# Reading a minibinder interface, one side chain at a time

The target is an archaeal protein, the cytotoxic translational repressor of a toxin-antitoxin stability system, and the sequence used here may be a single domain of it.

Target sequence: MKLEIREGAVEDLKQLDKTIQKQVRDEIRELKHGPLGENTSLLSKQGLEVFRLKLKNNDELDHRVFFNLDGDTVVILGVEHRDNAYTQESIEKIKSRN

Starting minibinder, 79 residues: DSEAVRERRFRSAFRYMREETARILRETSDPEVLRLGRELYPLLEEGEQDPRLAVNVNEYSDRFVVVLRKHKEEMARLQ

Backbone model:
Amino acid sequence: MKLEIREGAVEDLKQLDKTIQKQVRDEIRELKHGPLGENTSLLSKQGLEVFRLKLKNNDELDHRVFFNLDGDTVVILGVEHRDNAYTQESIEKIKSRN
Amino acid sequence: DSEAVRERRFRSAFRYMREETARILRETSDPEVLRLGRELYPLLEEGEQDPRLAVNVNEYSDRFVVVLRKHKEEMARLQ
Repeated sequence: MKLEIREGAVEDLKQLDKTIQKQVRDEIRELKHGPLGENTSLLSKQGLEVFRLKLKNNDELDHRVFFNLDGDTVVILGVEHRDNAYTQESIEKIKSRN
Repeated sequence: DSEAVRERRFRSAFRYMREETARILRETSDPEVLRLGRELYPLLEEGEQDPRLAVNVNEYSDRFVVVLRKHKEEMARLQ
């Protein structure tokens, strides 16, 4: 599959610590090989319907990657830490990029 | 998002799962993977044609993940 990263998701990545950013980018790249699997599920909340990749490797890497599929393309919409991922603010932000 | 865009996205997800299920069914020798995949495949076809069945999307995705996991375990046993 192809990979597209929305501009806002690029900005989300740039705000992460350099080590965490590298790990998240590596996991995003793996979505090209299988975007729907064990760590992904549909999030349906407040009018937003997107797939969510759950990343957890340790206490510092506990992030969510929001994406949708559009044809053969995985479209990355945003990255958030677990603690902020499902707030109204985050949901509205992801909706604006969807 | 327009309703057309939403439907296209769900159709894309169902298509991905259907195509992967078809691949697994061609590759697998595990009777349980065959049974689960054969039960799931026509449901994914229906979802691809009418993704307005969004109420079923989580169920079908969960079942797809089970088929995928069992097939990966099968492949690991075979080396």

The site combines a target loop running from Gly34 to Glu38 with strands that carry Leu42, Phe51 and Leu69. These nonpolar residues and the loop's Leu36 share the surface with the acidic Glu38, Glu49 and Asp70. The binder meets the site with its first and third helices.

All structures here are modelled, and every effect on binding comes from a computed assessment of the interface, with no experiment behind it. Each variant makes one mutation in the current lead, the best design so far, which is initially the starting sequence.

## Helix 1 and the polar groups facing it

Histidine in place of Ser12, on the binder's first helix, scores far below the starting design. The serine fits against target Leu69 and Asp70 and forms a hydrogen bond with the backbone of target Gly71. The histidine variant cannot be placed reliably on the target, so its contacts are unknown. A plausible reading is that the ring is too bulky for a spot that suits a small hydroxyl group.

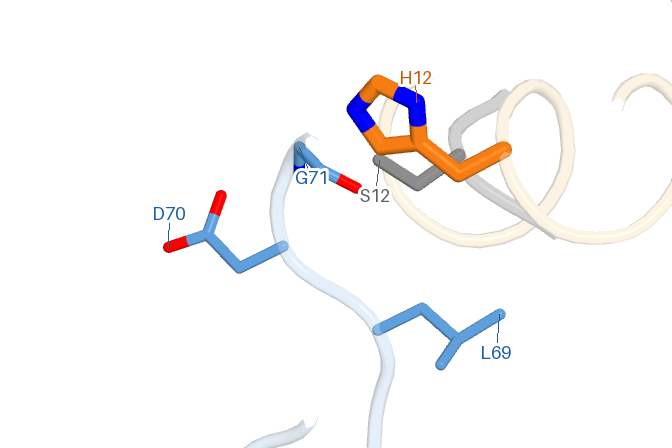
Histidine (orange) in place of binder Ser12 (gray), with target Leu69, Asp70 and Gly71 in blue. These views use one predicted model apiece and draw its polar contacts as dashes; the text follows the consensus of the predictions, so the two can differ.

One helical turn earlier, leucine in place of Arg8 also ranks far worse. The arginine forms a salt bridge with target Asp70, which an uncharged leucine cannot do. Losing that charge pair is a likely cause, though again the model gives no trustworthy arrangement of the complex to inspect.

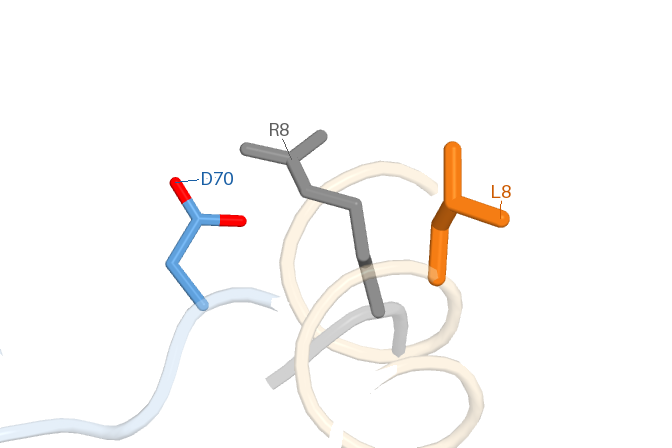
Leucine in place of binder Arg8, shown with target Asp70.

Histidine in place of Arg6, on the same helix, is predicted to weaken binding. The arginine's salt bridge to target Glu49 gives way to a hydrogen bond, with the histidine resting against the glutamate. Histidine is mostly uncharged at neutral pH, so it probably keeps the partner while giving up much of the electrostatic attraction.

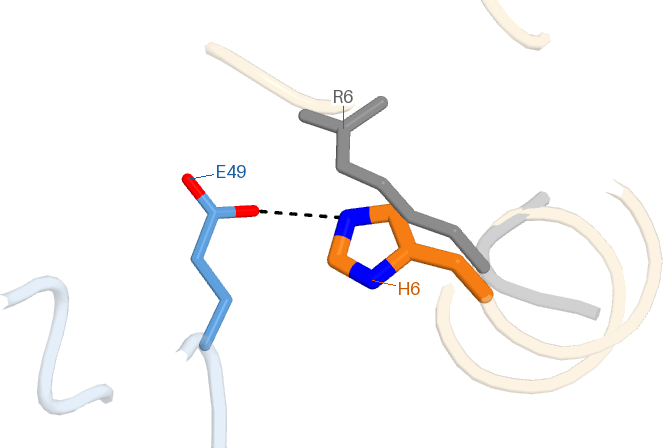
Histidine in place of binder Arg6, shown with target Glu49.

## Around target Leu36 and Glu49

On helix 3, tyrosine in place of Phe64 scores about level with the starting design. Either ring lies against target Leu36, and elsewhere binder Arg69 picks up a salt bridge to target Glu38. The added hydroxyl appears to be tolerated without offering an advantage, and the mutation is not kept.

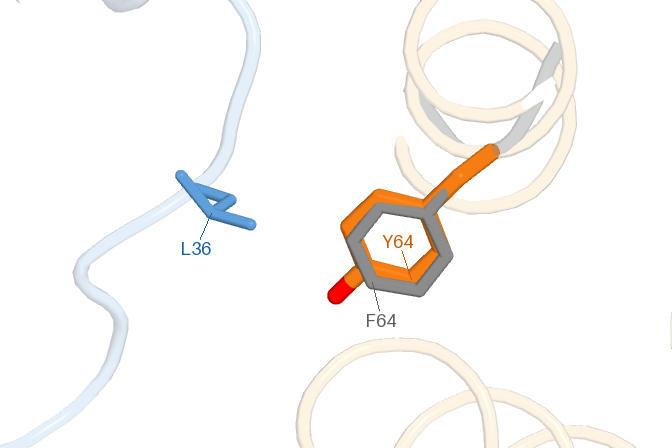
Tyrosine in place of binder Phe64, shown with target Leu36.

Isoleucine in place of Met17, on helix 1, underperforms in silico. Like methionine, it touches target Leu36. However, binder Phe10 and Val57 lose contact with target Leu42, and binder Phe64 with target Leu36, while binder Arg69 comes to rest on target Glu38. Isoleucine branches close to the backbone and may fit less easily than flexible methionine, unsettling the packing of both helices.

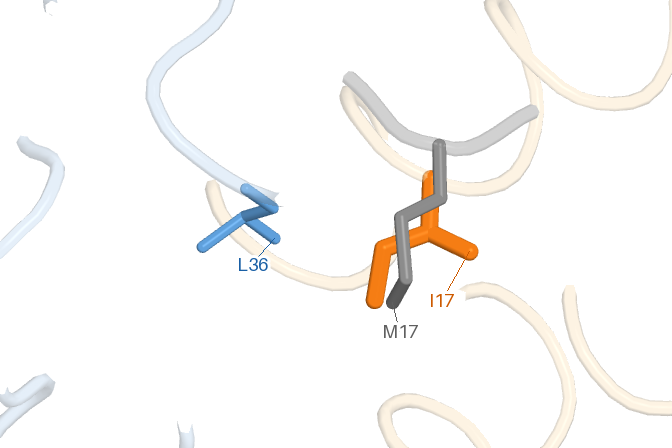
Isoleucine in place of binder Met17, shown with target Leu36.

Glutamate in place of Arg6 ranks worse than the starting design. Where helix 1 had a salt bridge to target Glu49, two negative charges now sit close together. Taken with the histidine variant, this suggests that the position benefits from a positive charge.

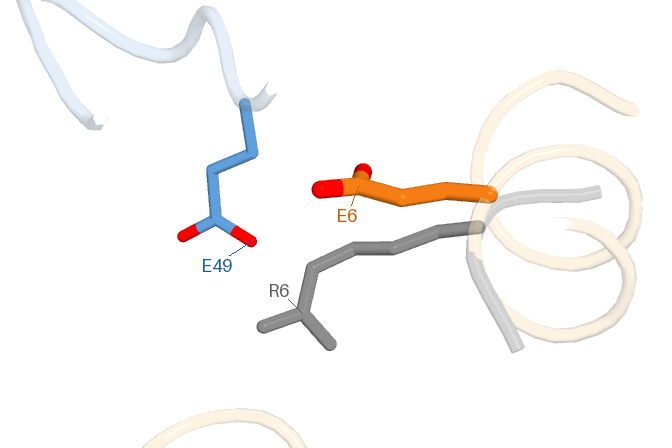
Glutamate in place of binder Arg6, shown with target Glu49.

## The nonpolar strand surface and positions outside it

Phenylalanine in place of Val57, on helix 3, is predicted to strengthen binding, and this variant becomes the current lead. Valine reaches only target Leu42, whereas the ring extends to target Phe51 as well. Elsewhere, binder Ser12 settles against target Gly71 and binder Asn58 eases away from target Leu42. The larger side chain probably helps by shielding more nonpolar surface from water.

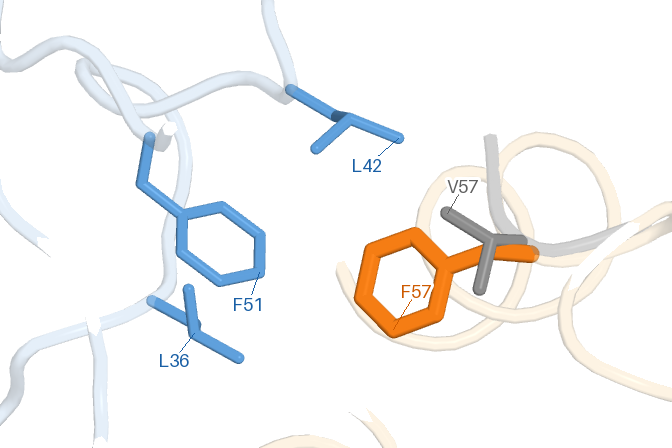
Phenylalanine in place of binder Val57, shown with target Leu36, Leu42 and Phe51.

Glutamine in place of Val5, early in helix 1, leaves the ranking essentially unchanged and is not carried forward. Neither side chain makes a lasting contact with the target. Binder Asp1 and Arg9 lose their hydrogen bonds to target Asn98, and Arg9 no longer lies against it, which hints that these contacts with the target's chain end contribute little.

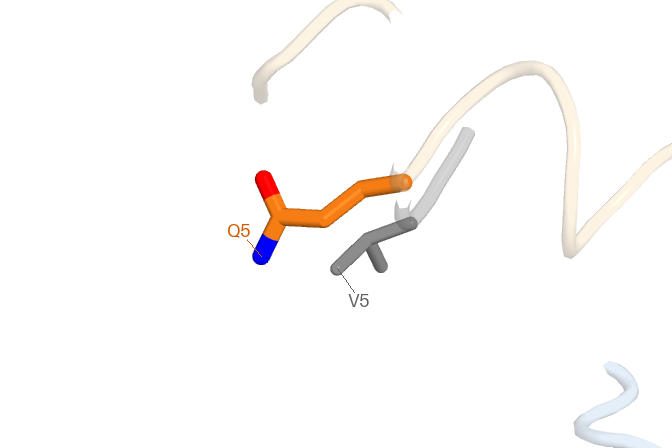
Glutamine in place of binder Val5, with no target residue near enough to be drawn.

Isoleucine in place of Ala13, on helix 1, scores far below the current lead. Alanine's methyl group sits on target Phe51. Isoleucine keeps that contact and adds target Leu69, while binder Arg9 stops leaning on target Asn98. These changes alone hardly explain so large a drop. The gap may have room only for a small side chain, in which case the added contact reflects crowding.

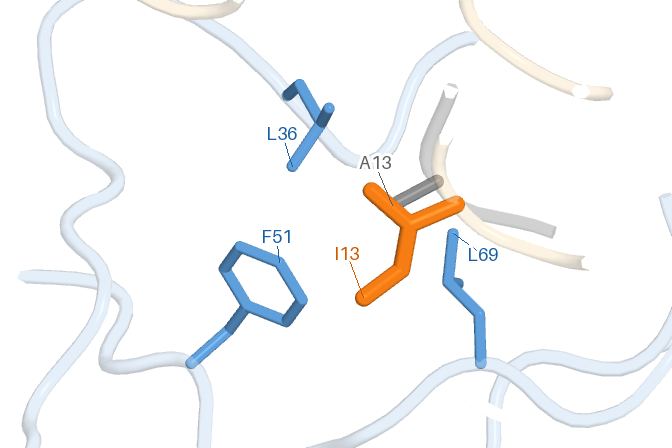
Isoleucine in place of binder Ala13, shown with target Leu36, Phe51 and Leu69.

Alanine in place of Leu43, on the binder's second helix, outperforms the current lead in silico and is kept alongside Phe57. Neither residue engages the target consistently, so the contacts offer no explanation. Alanine favors helices, and an indirect effect on the binder's own fold is possible, but that is conjecture.

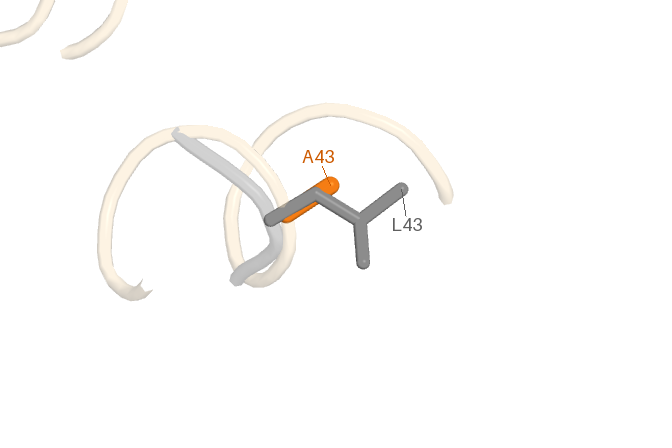
Alanine in place of binder Leu43, with no target residue near enough to be drawn.

## The binder's N-terminus and the neighbors of target Leu42

Glutamine in place of Asp1, in the binder's opening loop, ranks about the same as the current lead. Both residues form a hydrogen bond with target Asn98, so the negative charge seems unnecessary for that interaction. The aspartate stays.

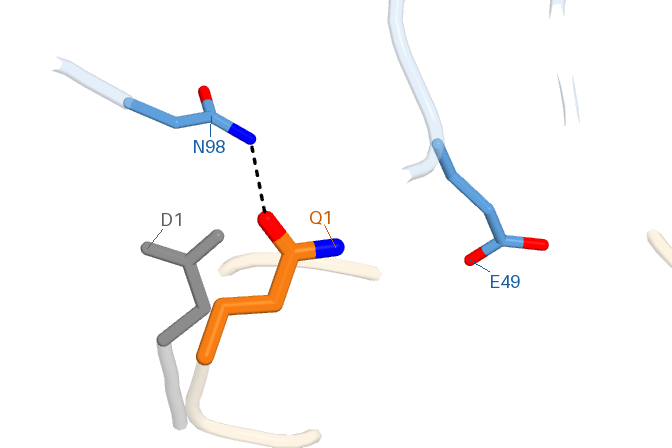
Glutamine in place of binder Asp1, shown with target Glu49 and Asn98.

Histidine in place of Phe10, on helix 1, is predicted to weaken binding sharply. Phenylalanine lies across target Leu42 and Glu49. Histidine trades this packing for a hydrogen bond to Glu49, and binder Arg6 also loses its close packing against that glutamate. The new polar bond apparently cannot make up for the nonpolar coverage that is lost.

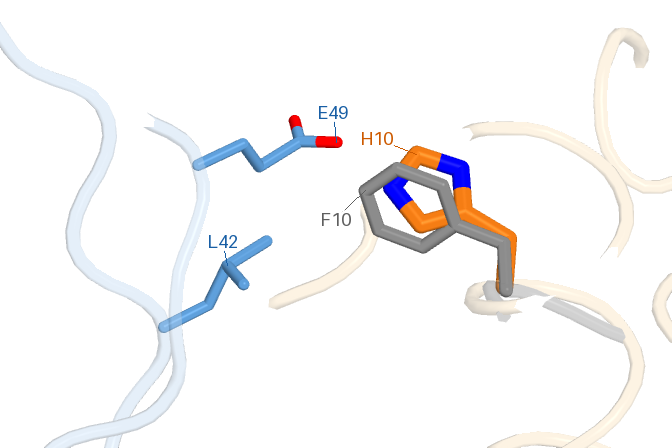
Histidine in place of binder Phe10, shown with target Leu42 and Glu49.

With tyrosine in place of Asn58, on helix 3, the design scores on a par with the current lead, which is retained. Asparagine only grazes target Leu42, while tyrosine rests against it and forms a hydrogen bond with its backbone. The contacts do not reveal why this brings no gain. A fuller-looking interface need not rank better.

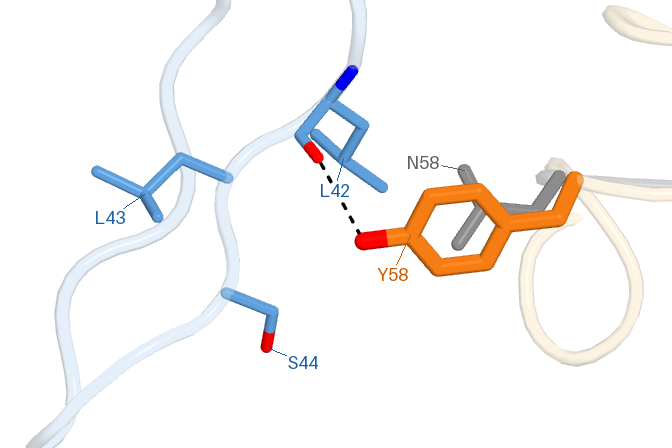
Tyrosine in place of binder Asn58, shown with target Leu42, Leu43 and Ser44.

## Helix 3 over the target loop

Asparagine in place of Phe64 ranks worse than the current lead. The short polar side chain scarcely reaches target Leu36, which the ring had covered, and binder Tyr16 loses its contact with target Gly34. Either the smaller size or the greater polarity could be responsible.

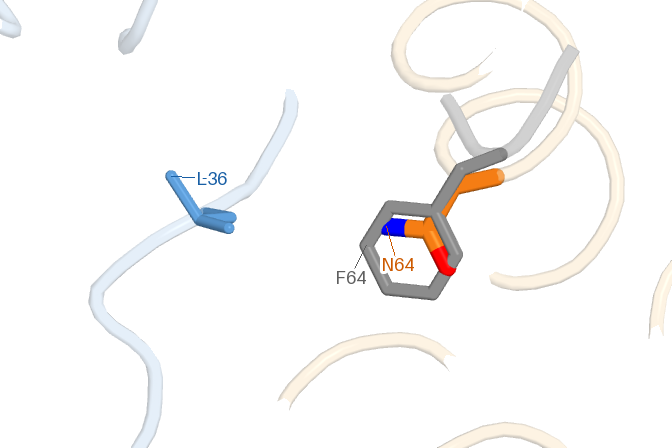
Asparagine in place of binder Phe64, shown with target Leu36.

Leucine in place of Phe64 likewise underperforms in silico. It too makes only glancing contact with target Leu36. Binder Asn58 gains packing against target Leu42 and a hydrogen bond to its backbone, without making up the difference. Since tyrosine is tolerated here and leucine falls short, being nonpolar seems insufficient: position 64 probably needs the reach and broad face of an aromatic ring.

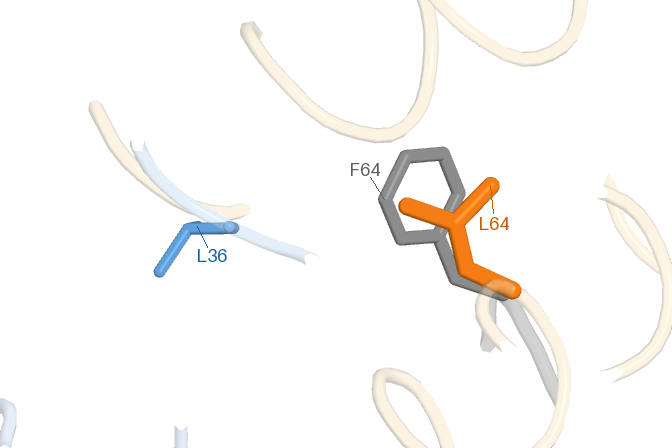
Leucine in place of binder Phe64, shown with target Leu36.

## Around target Phe51

Methionine in place of Arg9, on helix 1, scores above the current lead and is carried forward with Ala43 and Phe57. Arginine lies against target Asn68 and Asn98, forming a hydrogen bond with the latter. Methionine keeps Asn68, leaves Asn98 and settles along target Glu49, Val50 and Phe51. A flexible nonpolar chain on the strand surface appears to be worth more than a polar link to the target's terminus.

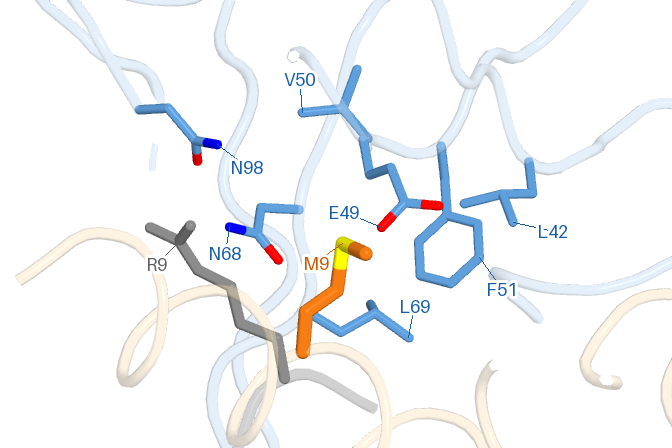
Methionine in place of binder Arg9, shown with target Leu42, Glu49, Val50, Phe51, Asn68, Leu69 and Asn98.

Methionine in place of Phe57, on helix 3, is predicted to weaken binding, so phenylalanine stays. Both side chains touch target Leu42 and Phe51, and binder Asn58 even gains packing and a backbone hydrogen bond at target Leu42. The contact partners therefore do not explain the loss. With valine also ranking worse than phenylalanine, a reasonable inference is that a large, rigid ring fills this space better than a short or flexible chain.

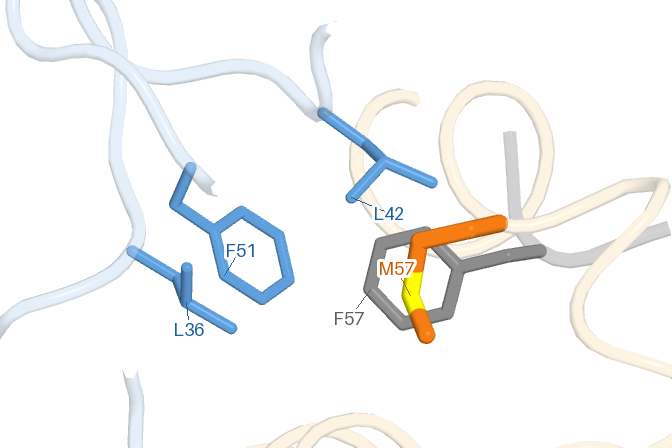
Methionine in place of binder Phe57, shown with target Leu36, Leu42 and Phe51.

## The interface as a whole

The best design has methionine in place of Arg9, alanine in place of Leu43 and phenylalanine in place of Val57. It ranks far better than the starting design, and its interface is predicted with confidence.

Final sequence: DSEAVRERMFRSAFRYMREETARILRETSDPEVLRLGRELYPALEEGEQDPRLAVNFNEYSDRFVVVLRKHKEEMARLQ

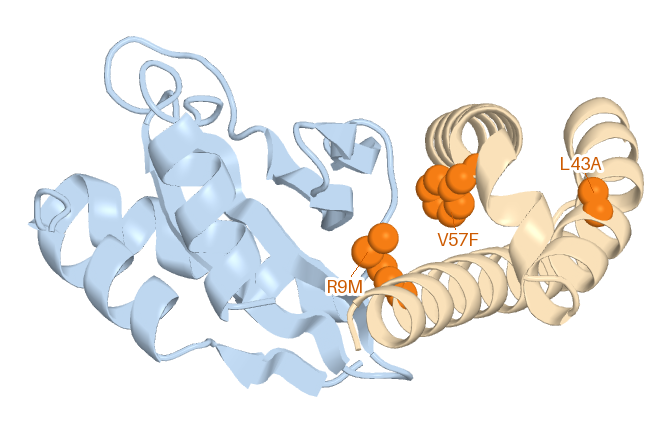
The whole final complex, with the target in pale blue, the binder in pale orange and the side chains that differ from the start as orange spheres.

The predictions favor a binder that covers target Leu36, Leu42 and Phe51 with nonpolar side chains of suitable shape. That means phenylalanine at binder positions 10 and 57, an aromatic ring at 64, and flexible methionine at 9 and 17. Binder Tyr16 and Val65 extend the coverage along the target loop, and binder Arg69 pairs with target Glu38, although no variant tests these residues directly.

The predictions also favor positive charges at binder positions 6 and 8, opposite target Glu49 and Asp70. Small residues are preferred at 12 and 13, where serine bonds to the backbone of target Gly71 and alanine sits on target Phe51.

The changes to avoid are added bulk at 12 or 13, a branched isoleucine at 17, loss of the positive charge at 6 or 8, and replacement of the rings at 10, 57 or 64 with smaller or non-aromatic side chains. On this target, an extra modelled hydrogen bond is a poor trade for well-fitted nonpolar packing.